# Editing a nanobody against Vibrio cholerae oligoribonuclease

The target, oligoribonuclease from Vibrio cholerae serotype O1: MSFSDQNLIWIDLEMTGLDPEMHKIIEMATIVTDSELNILAEGPVIAIHQPESELAKMDEWCTTTHTASGLVARVRQSQVSEEEAIDQTLAFLKQWVPEGKSPICGNSIGQDRRFLYKHMPRLEAYFHYRYIDVSTIKELTRRWQPEVLKEFSKTGSHLALDDIRESIAELQFYRKAVFKI

The starting binder, a 126-residue nanobody: QVQLVESGGGLVQPGGSLRLSCVASGFTFDDDFYSEMGWFRQAPGKEREGLSRIDLDSSGSTSYSDSVKGRFTISRDNAKNTVYLQMNSLKPEDTAVYYCARPVADYSTGKYTAYWGQGTQVTVSS

Predicted structure:
Amino acid sequence: MSFSDQNLIWIDLEMTGLDPEMHKIIEMATIVTDSELNILAEGPVIAIHQPESELAKMDEWCTTTHTASGLVARVRQSQVSEEEAIDQTLAFLKQWVPEGKSPICGNSIGQDRRFLYKHMPRLEAYFHYRYIDVSTIKELTRRWQPEVLKEFSKTGSHLALDDIRESIAELQFYRKAVFKI
Amino acid sequence: QVQLVESGGGLVQPGGSLRLSCVASGFTFDDDFYSEMGWFRQAPGKEREGLSRIDLDSSGSTSYSDSVKGRFTISRDNAKNTVYLQMNSLKPEDTAVYYCARPVADYSTGKYTAYWGQGTQVTVSS
């Protein structure tokens, strides 16, 4: 168990849409790894309550997706506000990583950061301004060593019960197959 | 140009099975940023209902609506650029036009839009 300024915060959000000005965060989860990508701790997985008026802003695709996954039901039943979700997440992160030290880590994480900046600025400020975005490595691998992606696709991980765990596993794969370290 | 073409619909008795196919062209499943596709249906006089989705990347993660969970299975074959819907234990209530769809993030509107197929009719008659 090691608090460190080298530890990495991985985050995933689910939203009611793509526009932070119109849409809201409805689920948030975090995991802390060390710099070697070993999972040190899993943070809270939080469904954030939103009123029906906000859920009604979802387009047809988002509505279908979040209803089918059961997220809409969890959001309706949740008693956790945005501020409470921030407090719970920060309480977890402070045990592992100093404020301002970790880049924001995930897959296509720039979109998540836009939502944090608009709706959860206290949490957004906990990250360094830099990114570790696994999709960047995927895009480079597809262009420079596309055969490597076939190997990852063939191992087809069912570790995707958790989107964050899948992102960490994907970067671990690239570390070995592309970076060779 | 992205096109989705459904096939495999038809007339079937209650309790029967059908397998729908959705062949995609104009993009390759392996190159898609979002790597998702889904199945929807629309019965006469009703709103379109989402049934299932599948990630087309290495995870292959799936989700199902409660109305079809346990009876329908979504799957894919990336080599054929095709998504399938295996429908078992069919009921008259499953009578509808079935569509496959691919979402597209539209950052100018902040919404997903979707490419839709033309649909395939499934009729479950008792």
């Amino acid at each position: 168990m090691s608090f460190s300024d080298q530890n990495l915060i991985w985050i995933d959000l689910e939203m009611t849409g793509l526009d932070p000005e119109m849409h809201k965060i409805i689920e948030m989860a975090t995991i802390v790894t060390d710099s070697e990508l070993n999972i040190l701790a899993e943070g809270p997985v939080i469904a954030i309550h939103q009123p029906e008026s906000e859920l009604a802003k979802m387009d047809e695709w988002c509505t279908t997706t979040h209803t089918a996954s059961g997220l809409v039901a969890r959001v309706r039943q949740s008693q956790v506000s945005e501020e409470e979700a921030i407090d719970q997440t920060l309480a977890f992160l402070k045990q592992w990583v100093p404020e301002g030290k970790s880049p924001i880590c995930g897959n296509s994480i720039g979109q998540d950061r836009r939502f944090l900046y608009k709706h959860m600025p206290r949490l957004e400020a906990y990250f360094h301004y830099r990114y570790i975005d696994v999709s960047t490595i995927k895009e480079l691998t597809r262009r420079w060593q596309p055969e490597v992606l076939k190997e990852f696709s063939k191992t087809g991980s069912h570790l995707a019960l958790d989107d964050i765990r899948e992102s960490i596993a994907e970067l671990q794969f690239y570390r070995k197959a592309v970076f060779k370290i | 140009q992205v096109q989705l073409v459904e096939s495999g619909g038809g007339l079937v008795q209650p309790g029967g099975s059908l397998r729908l196919s959705c062949v995609a062209s104009g993009f390759t499943f392996d190159d898609d940023f979002y790597s998702e596709m889904g199945w929807f249906r629309q019965a006469p006089g009703k709103e379109r209902e989402g049934l299932s989705r599948i990630d087309l990347d290495s995870s292959g993660s799936t989700s199902y609506s409660d109305s079809v969970k346990g009876r329908f299975t979504i799957s894919r074959d990336n080599a054929k650029n095709t998504v399938y819907l295996q429908m078992n234990s069919l009921k008259p209530e499953d009578t509808a036009v079935y569509y496959c769809a691919r979402p597209v993030a539209d950052y100018s509107t902040g919404k997903y839009t979707a490419y839709w197929g033309q649909g395939t009719q499934v009729t479950v008659s008792s």

The site centres on a target helix carrying Glu60, Trp61, Thr64 and Thr65, with Leu18 and Asp59 in neighbouring loops. The binder's Glu36, Phe40, Pro103 and Tyr112 surround target Trp61, while its framework Arg48 forms a salt bridge with target Glu60. Its third binding loop, CDR3, covers target Leu18.

Numbering runs sequentially along each chain, without an antibody scheme. All structures and binding outcomes here are computed, and none has been measured. Each step edits the current lead, initially the starting design.

## 1. D31E

If we swap in D31E, does the binder hold the target any differently?

Prediction: not really; much as before.

Neither acidic side chain makes a lasting contact from this CDR1 position. The pose shifts and binder Phe33 meets target Lys138, Leu149 and Phe152, without a net benefit.

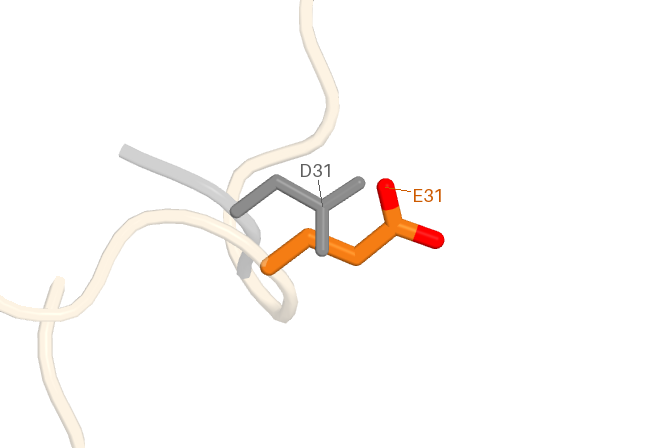
D31E, with the old binder overlaid on the new pose, the old side chain gray and the new orange; target residues, otherwise blue, are too distant to appear. Dashes in these pictures mark polar contacts in a single prediction; the text follows the consensus of the predictions, so the two can differ.

## 2. A101W, A105M, Y112N

What is your view: do A101W, A105M and Y112N make the binder stick better?

Prediction: no, they make binding worse.

Two CDR3 alanines that graze target Trp61 and Leu18 become bulky, while binder Tyr112 loses the ring that lies against both. The model cannot place this variant reliably, so crowding and lost packing are only possible explanations.

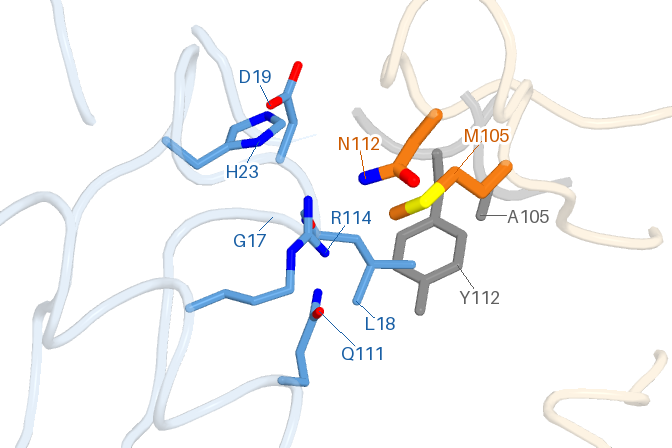
Y112N and A105M near target Leu18, Asp19 and Arg114, with the old binder overlaid on the new pose.

## 3. R48Y, R53Q, D106S

Evaluate R48Y, R53Q and D106S: better binder, worse binder, or equivalent?

Prediction: worse binder.

Tyrosine cannot reproduce binder Arg48's salt bridge to target Glu60, a plausible cost. However, the other edits alter residues touching target Thr65 and, faintly, Leu18, and no dependable pose emerges.

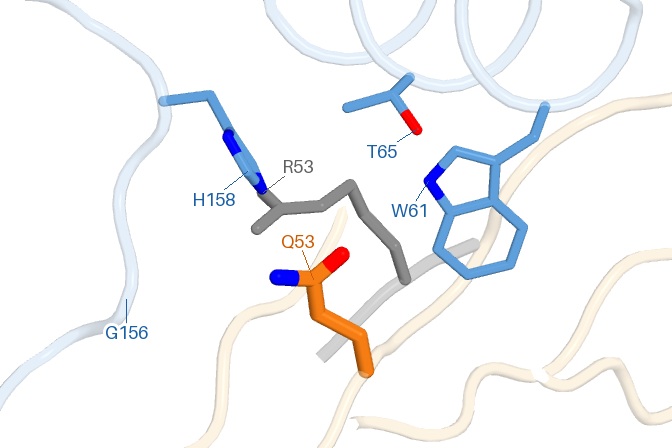
R53Q beside target Trp61, Thr65 and His158.

## 4. D31Y, A105V, G110W

Does combining D31Y, A105V and G110W improve binding?

Prediction: no, a regression.

Binder Gly110 shares a backbone hydrogen bond with target Leu18. All three edits add bulk, two near that leucine, but the new arrangement is too uncertain to show which matters.

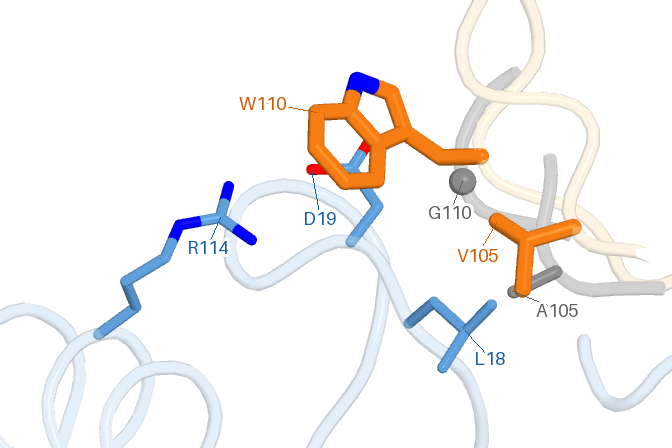
G110W and A105V near target Leu18, Asp19 and Arg114.

## 5. Y112R

Which label fits Y112R: beneficial, detrimental, or neutral?

Prediction: neutral.

Binder Tyr112 rests against target Leu18, Trp61 and Cys62. Arginine's long chain might replace some of that packing, though there is no trustworthy pose to confirm it.

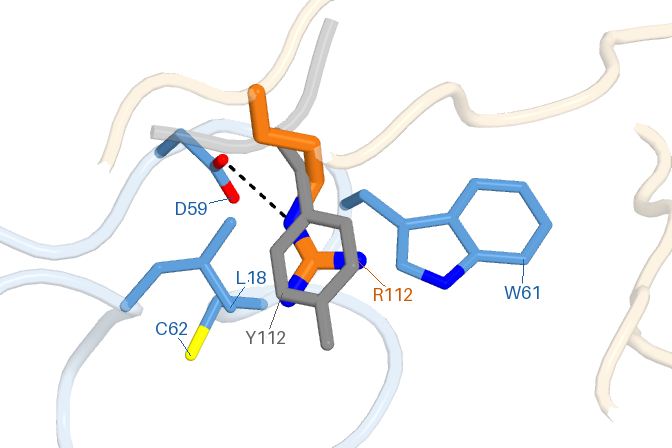
Y112R among target Leu18, Asp59, Trp61 and Cys62.

## 6. K111E

How does K111E stack up against the current lead?

Prediction: roughly level.

Lysine and glutamate both merely brush target Leu18, Met22 and Asp59, perhaps too lightly for the charge reversal to matter. In the shifted pose, binder Asp30 and Asp32 reach target Arg142.

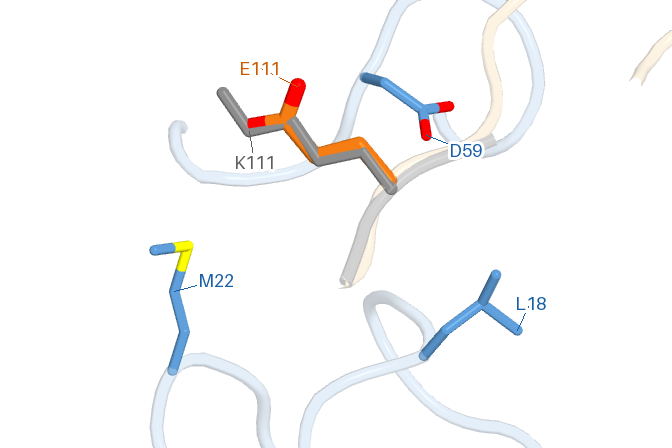
K111E near target Leu18, Met22 and Asp59.

## 7. D31Q

If we swap in D31Q, does the binder's hold change?

Prediction: no, it stays about the same.

Binder Asp31 has no regular partner in the current lead, which may be why its charge is dispensable. The variant's placement is uncertain.

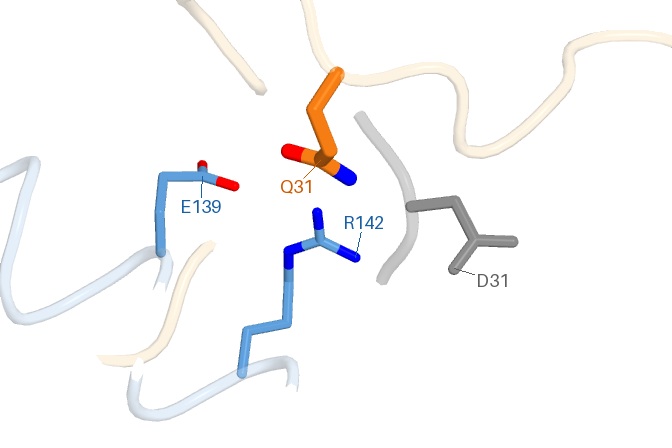
D31Q near target Glu139 and Arg142, with the old binder overlaid on the new pose.

## 8. D30Y, R53L, G110Y

Would you expect D30Y, R53L and G110Y to make the binder stick better?

Prediction: no, binding stays roughly where it was.

The binder moves, its Tyr30 hydrogen bonding to target Lys150 and its Leu53 lying against target Trp61 and Thr65. Binder Tyr110 leans on target Leu18 and Asp19 but lacks glycine's backbone hydrogen bond. Gains and losses may cancel.

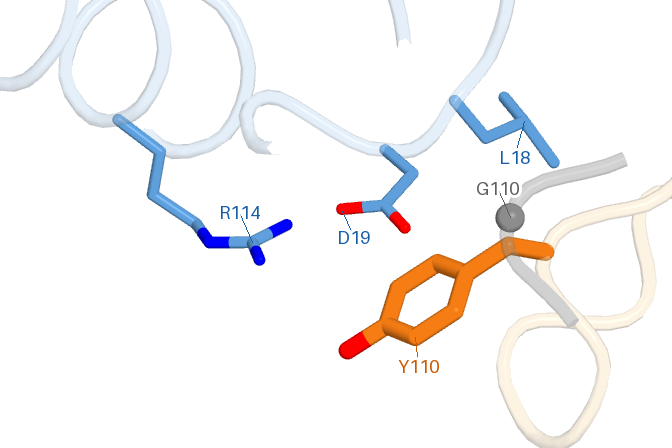
G110Y beside target Leu18, Asp19 and Arg114.

## 9. R48Y, P103Y, K111F

Evaluate R48Y, P103Y and K111F: better, worse, or equivalent?

Prediction: a worse binder.

These aromatics remove the charge facing target Glu60 and add bulk beside target Trp61 and Leu18. No reliable pose results. Both variants carrying R48Y fall behind, which suggests the salt bridge matters without isolating it.

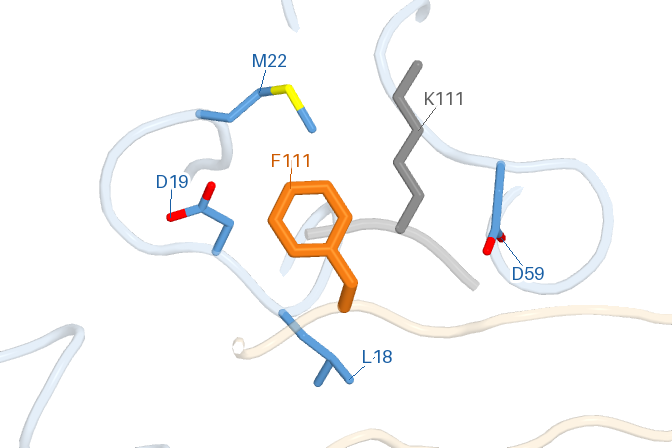
K111F near target Leu18, Asp19, Met22 and Asp59.

## 10. P103A

Does P103A represent an improvement in binding?

Prediction: yes, a slight one.

Alanine, like proline, sits against target Trp61, and the pose shifts. A smaller side chain and freer backbone may let CDR3 settle around the indole ring, though the contacts alone do not explain the gain. This variant becomes the current lead.

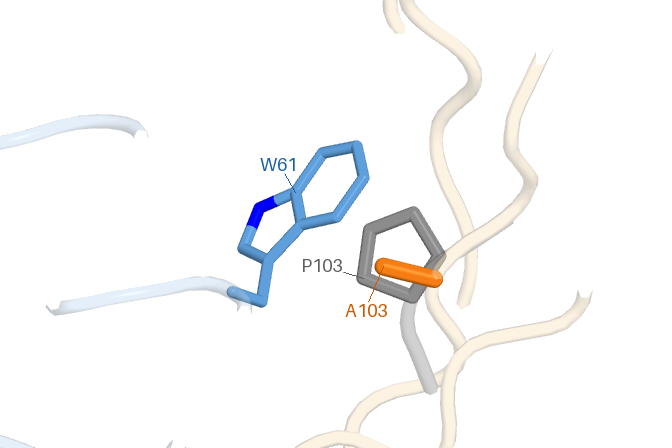
P103A against target Trp61.

## 11. D31Q, A101M, G110F

Are D31Q, A101M and G110F together beneficial, detrimental, or neutral?

Prediction: detrimental.

In the current lead, binder Asp31 now forms a salt bridge with target Arg142, and binder Ala101 touches target Trp61. The edits remove that charge and enlarge both the alanine and the glycine bonded to target Leu18. Without a credible pose, the cause stays open.

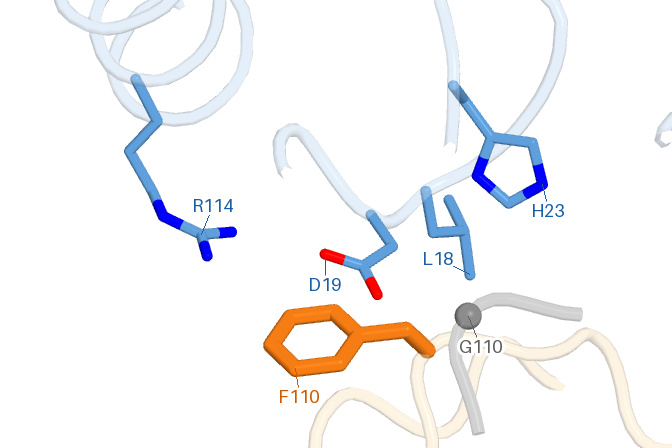
G110F near target Leu18, Asp19, His23 and Arg114.

## 12. Y112W

Where does Y112W stand against the current lead?

Prediction: about level.

Tryptophan keeps the packing against target Leu18, Asp59 and Trp61 and the backbone hydrogen bond to Asp59, but loses Cys62. Binder Ser61 and Thr62 reach target Lys154, while binder Glu36 stops packing against target Trp61. Either large ring seems to serve, and the current lead keeps tyrosine.

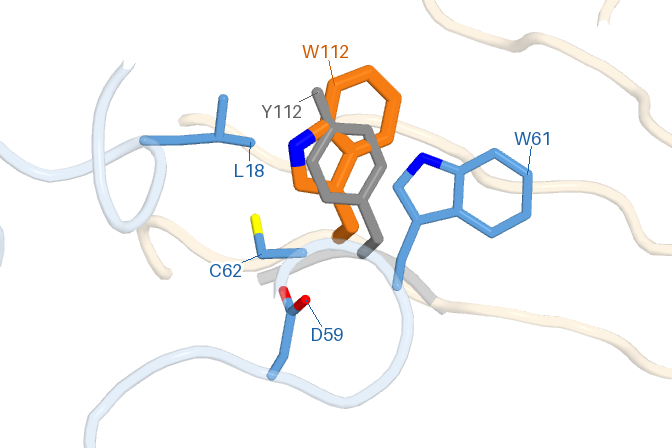
Y112W among target Leu18, Asp59, Trp61 and Cys62.

## 13. D30S, T109A, K111R

If we swap in D30S, T109A and K111R, does the binder hold on any differently?

Prediction: yes, it holds on better.

Binder positions 30 and 109 make no lasting contact before or after. Binder Arg111 settles against target Asp59, which lysine only skims, and its broad positive group suits an acidic neighbour. In CDR1, Tyr34 gains hydrogen bonds to target Glu139 and Arg142 as binder Asp31 loses its salt bridge. All three edits carry forward.

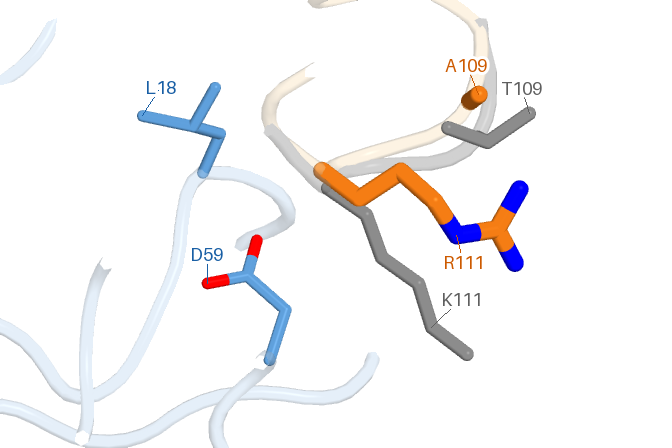
K111R and T109A with target Leu18 and Asp59.

## 14. R53Q, A103P, G110N

What do you think: do R53Q, A103P and G110N make the binder stick better?

Prediction: no, they make binding far worse.

The edits remove binder Arg53, which now contacts target Trp61 and His158, restore proline beside that tryptophan, and add an amide near target Asp19. No convincing pose emerges. Proline is only slightly behind alanine in step 10, so a drop this large may reflect the combination.

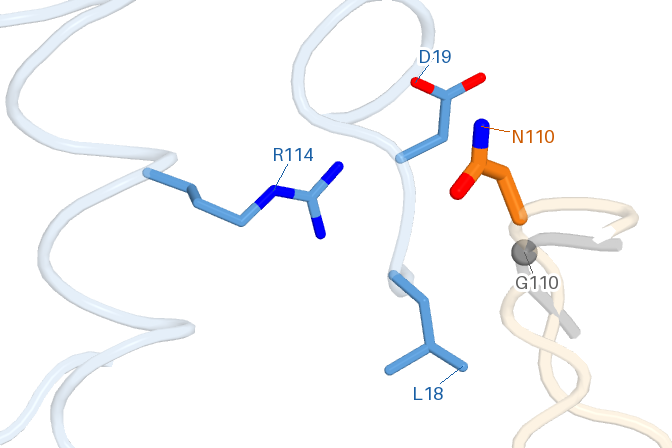
G110N near target Leu18, Asp19 and Arg114.

## 15. A105I, Y107W, Y112H

Evaluate A105I, Y107W and Y112H: better binder, worse binder, or equivalent?

Prediction: a far worse binder.

All three new side chains touch target Leu18, and binder His112 adds a hydrogen bond to target Asp59. The pose shifts, pairing binder Asp57 with target Arg142, but the binder loses Tyr34's hydrogen bonds and Arg111's packing. Reshaping CDR3 may cost more elsewhere than it gains locally.

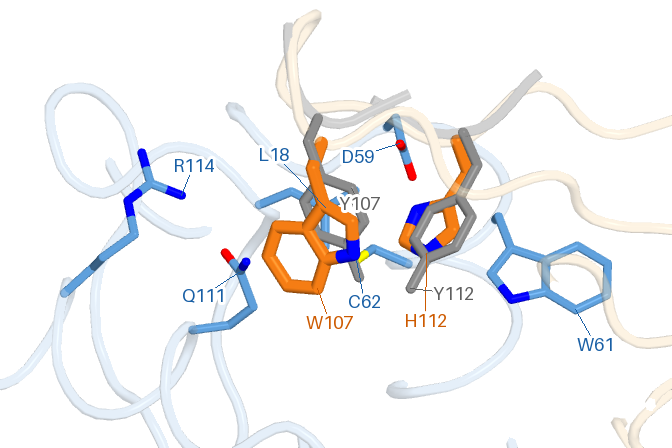
Y112H and Y107W with target Leu18, Asp59, Trp61 and Gln111.

## 16. R111K

Is R111K an improvement in binding?

Prediction: no, probably a regression.

Lysine still meets target Asp59, but binder Tyr34 loses its hydrogen bond to target Arg142. New contacts from binder Thr62 and Ser63 apparently do not compensate. This lone reversal tentatively credits arginine with part of step 13's gain.

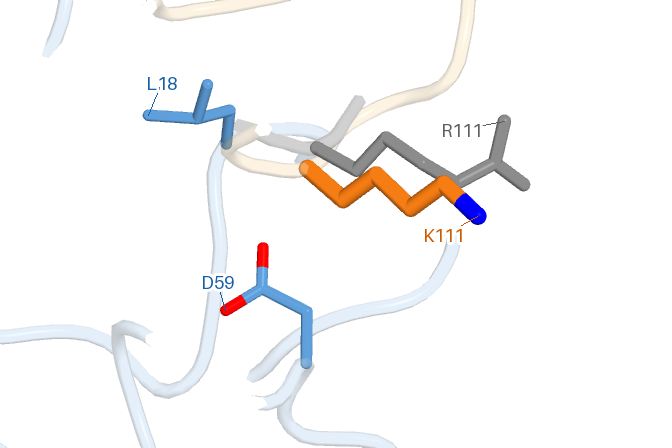
R111K beside target Leu18 and Asp59.

## 17. R53Q, G110N, A114I

Which label fits R53Q, G110N and A114I: beneficial, detrimental, or neutral?

Prediction: beneficial, by a large margin.

In a shifted pose, binder Gln53 in CDR2 gives up arginine's contact with target His158 and lies along target Trp61, Thr64 and Thr65, hydrogen bonding to Thr65 and the Trp61 backbone. Binder Asn110 meets target Asp19 and hydrogen bonds to target Arg114, where glycine only skims the surface. Amides can both donate and accept hydrogen bonds, which suits these polar patches. Binder Ile114 just grazes target Trp61.

Step 14 has the same two amides alongside binder Pro103 and Ala114, so their value appears to depend on one or both of those positions. All three edits join the current lead.

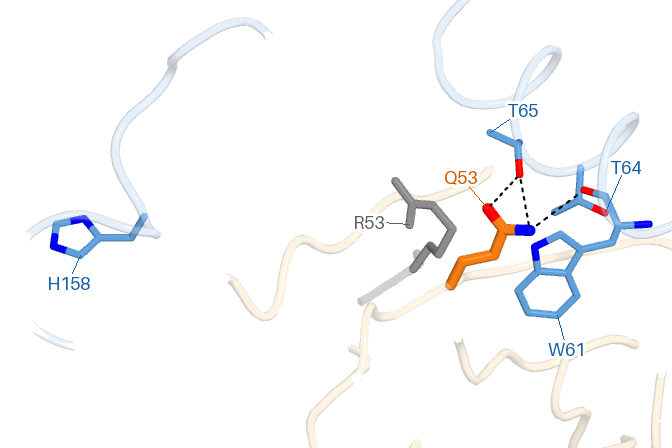
R53Q with target Trp61, Thr64, Thr65 and His158.

## 18. S35G, Q53R, N110G

How does the variant with S35G, Q53R and N110G stack up against the current lead?

Prediction: far behind it.

Binder Arg53 still hydrogen bonds to target Thr65 but loses the bond to target Trp61's backbone and the packing against both threonines. Binder Gly110 has no side chain to reach target Arg114. Binder position 35 stays out of contact, so the lost amides are the likelier cause, although glycine could also loosen CDR1.

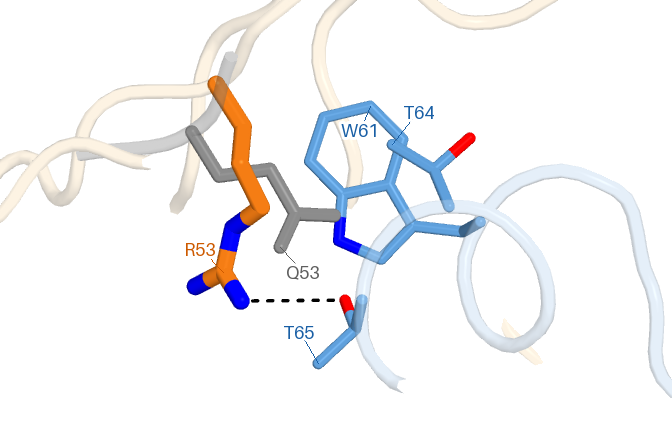
Q53R beside target Trp61, Thr64 and Thr65.

## 19. F33Y, L56S, N110G

If we swap in F33Y, L56S and N110G, does the binder hold on any differently?

Prediction: yes, its hold weakens.

Either ring at binder position 33 rests on target Arg142, and binder position 56 has no stable partner. N110G again removes the hydrogen bond to target Arg114, and binder Gln53 loses part of its hold on the helix. Sharing N110G with step 18 points toward asparagine mattering, though neither step isolates it.

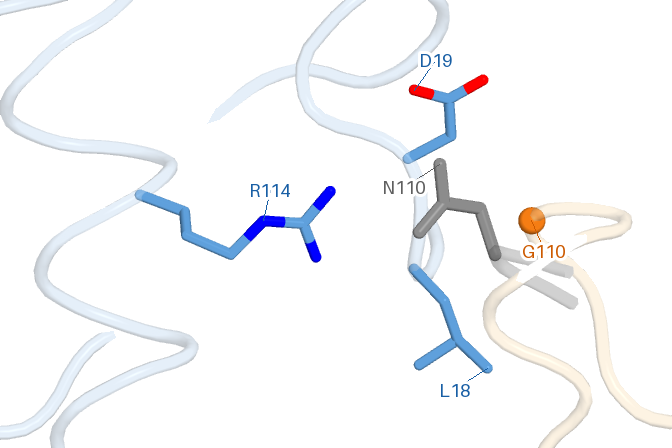
N110G near target Leu18, Asp19 and Arg114.

## What this target wants

The best design overall comes from step 17: QVQLVESGGGLVQPGGSLRLSCVASGFTFSDDFYSEMGWFRQAPGKEREGLSQIDLDSSGSTSYSDSVKGRFTISRDNAKNTVYLQMNSLKPEDTAVYYCARAVADYSANRYTIYWGQGTQVTVSS

It carries D30S, R53Q, P103A, T109A, G110N, K111R and A114I. It is predicted to bind far better than the start, with moderate confidence in its modelled interface.

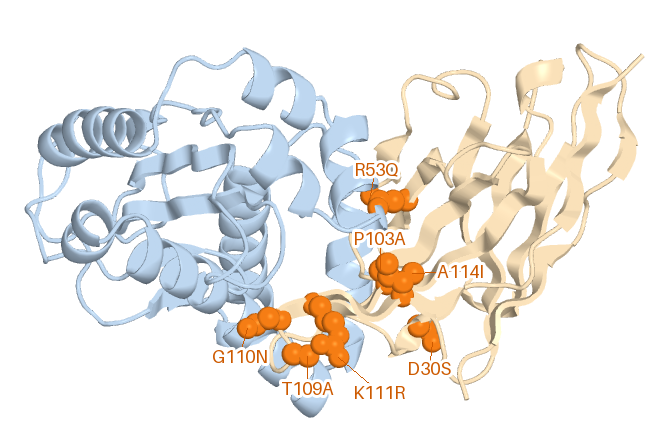
The final complex, with the target pale blue, the binder pale orange and side chains that differ from the start as orange spheres.

The predictions favor a binder that encloses target Trp61 with its Glu36, Phe40, Gln53 and a small Ala103, while its Arg48 supplies a positive charge opposite target Glu60. They favor keeping target Leu18 covered by the binder's Tyr107 and Tyr112, with tryptophan or arginine tolerated at 112.

Around that core they favor polar partners: binder Gln53 for target Thr65 and binder Asn110 for target Arg114, supported as a set with binder Ala103 and Ile114. Binder Tyr34 bonds to target Glu139 and Arg142, binder Asp57 pairs with target Lys138, and arginine is probably preferable to lysine at binder position 111.

The predictions discourage combinations that remove binder Arg48 or Asn110, restore its Pro103, or enlarge several CDR3 side chains at once. Extra contacts alone do not ensure better predicted binding, so judge each edit by what the whole interface keeps.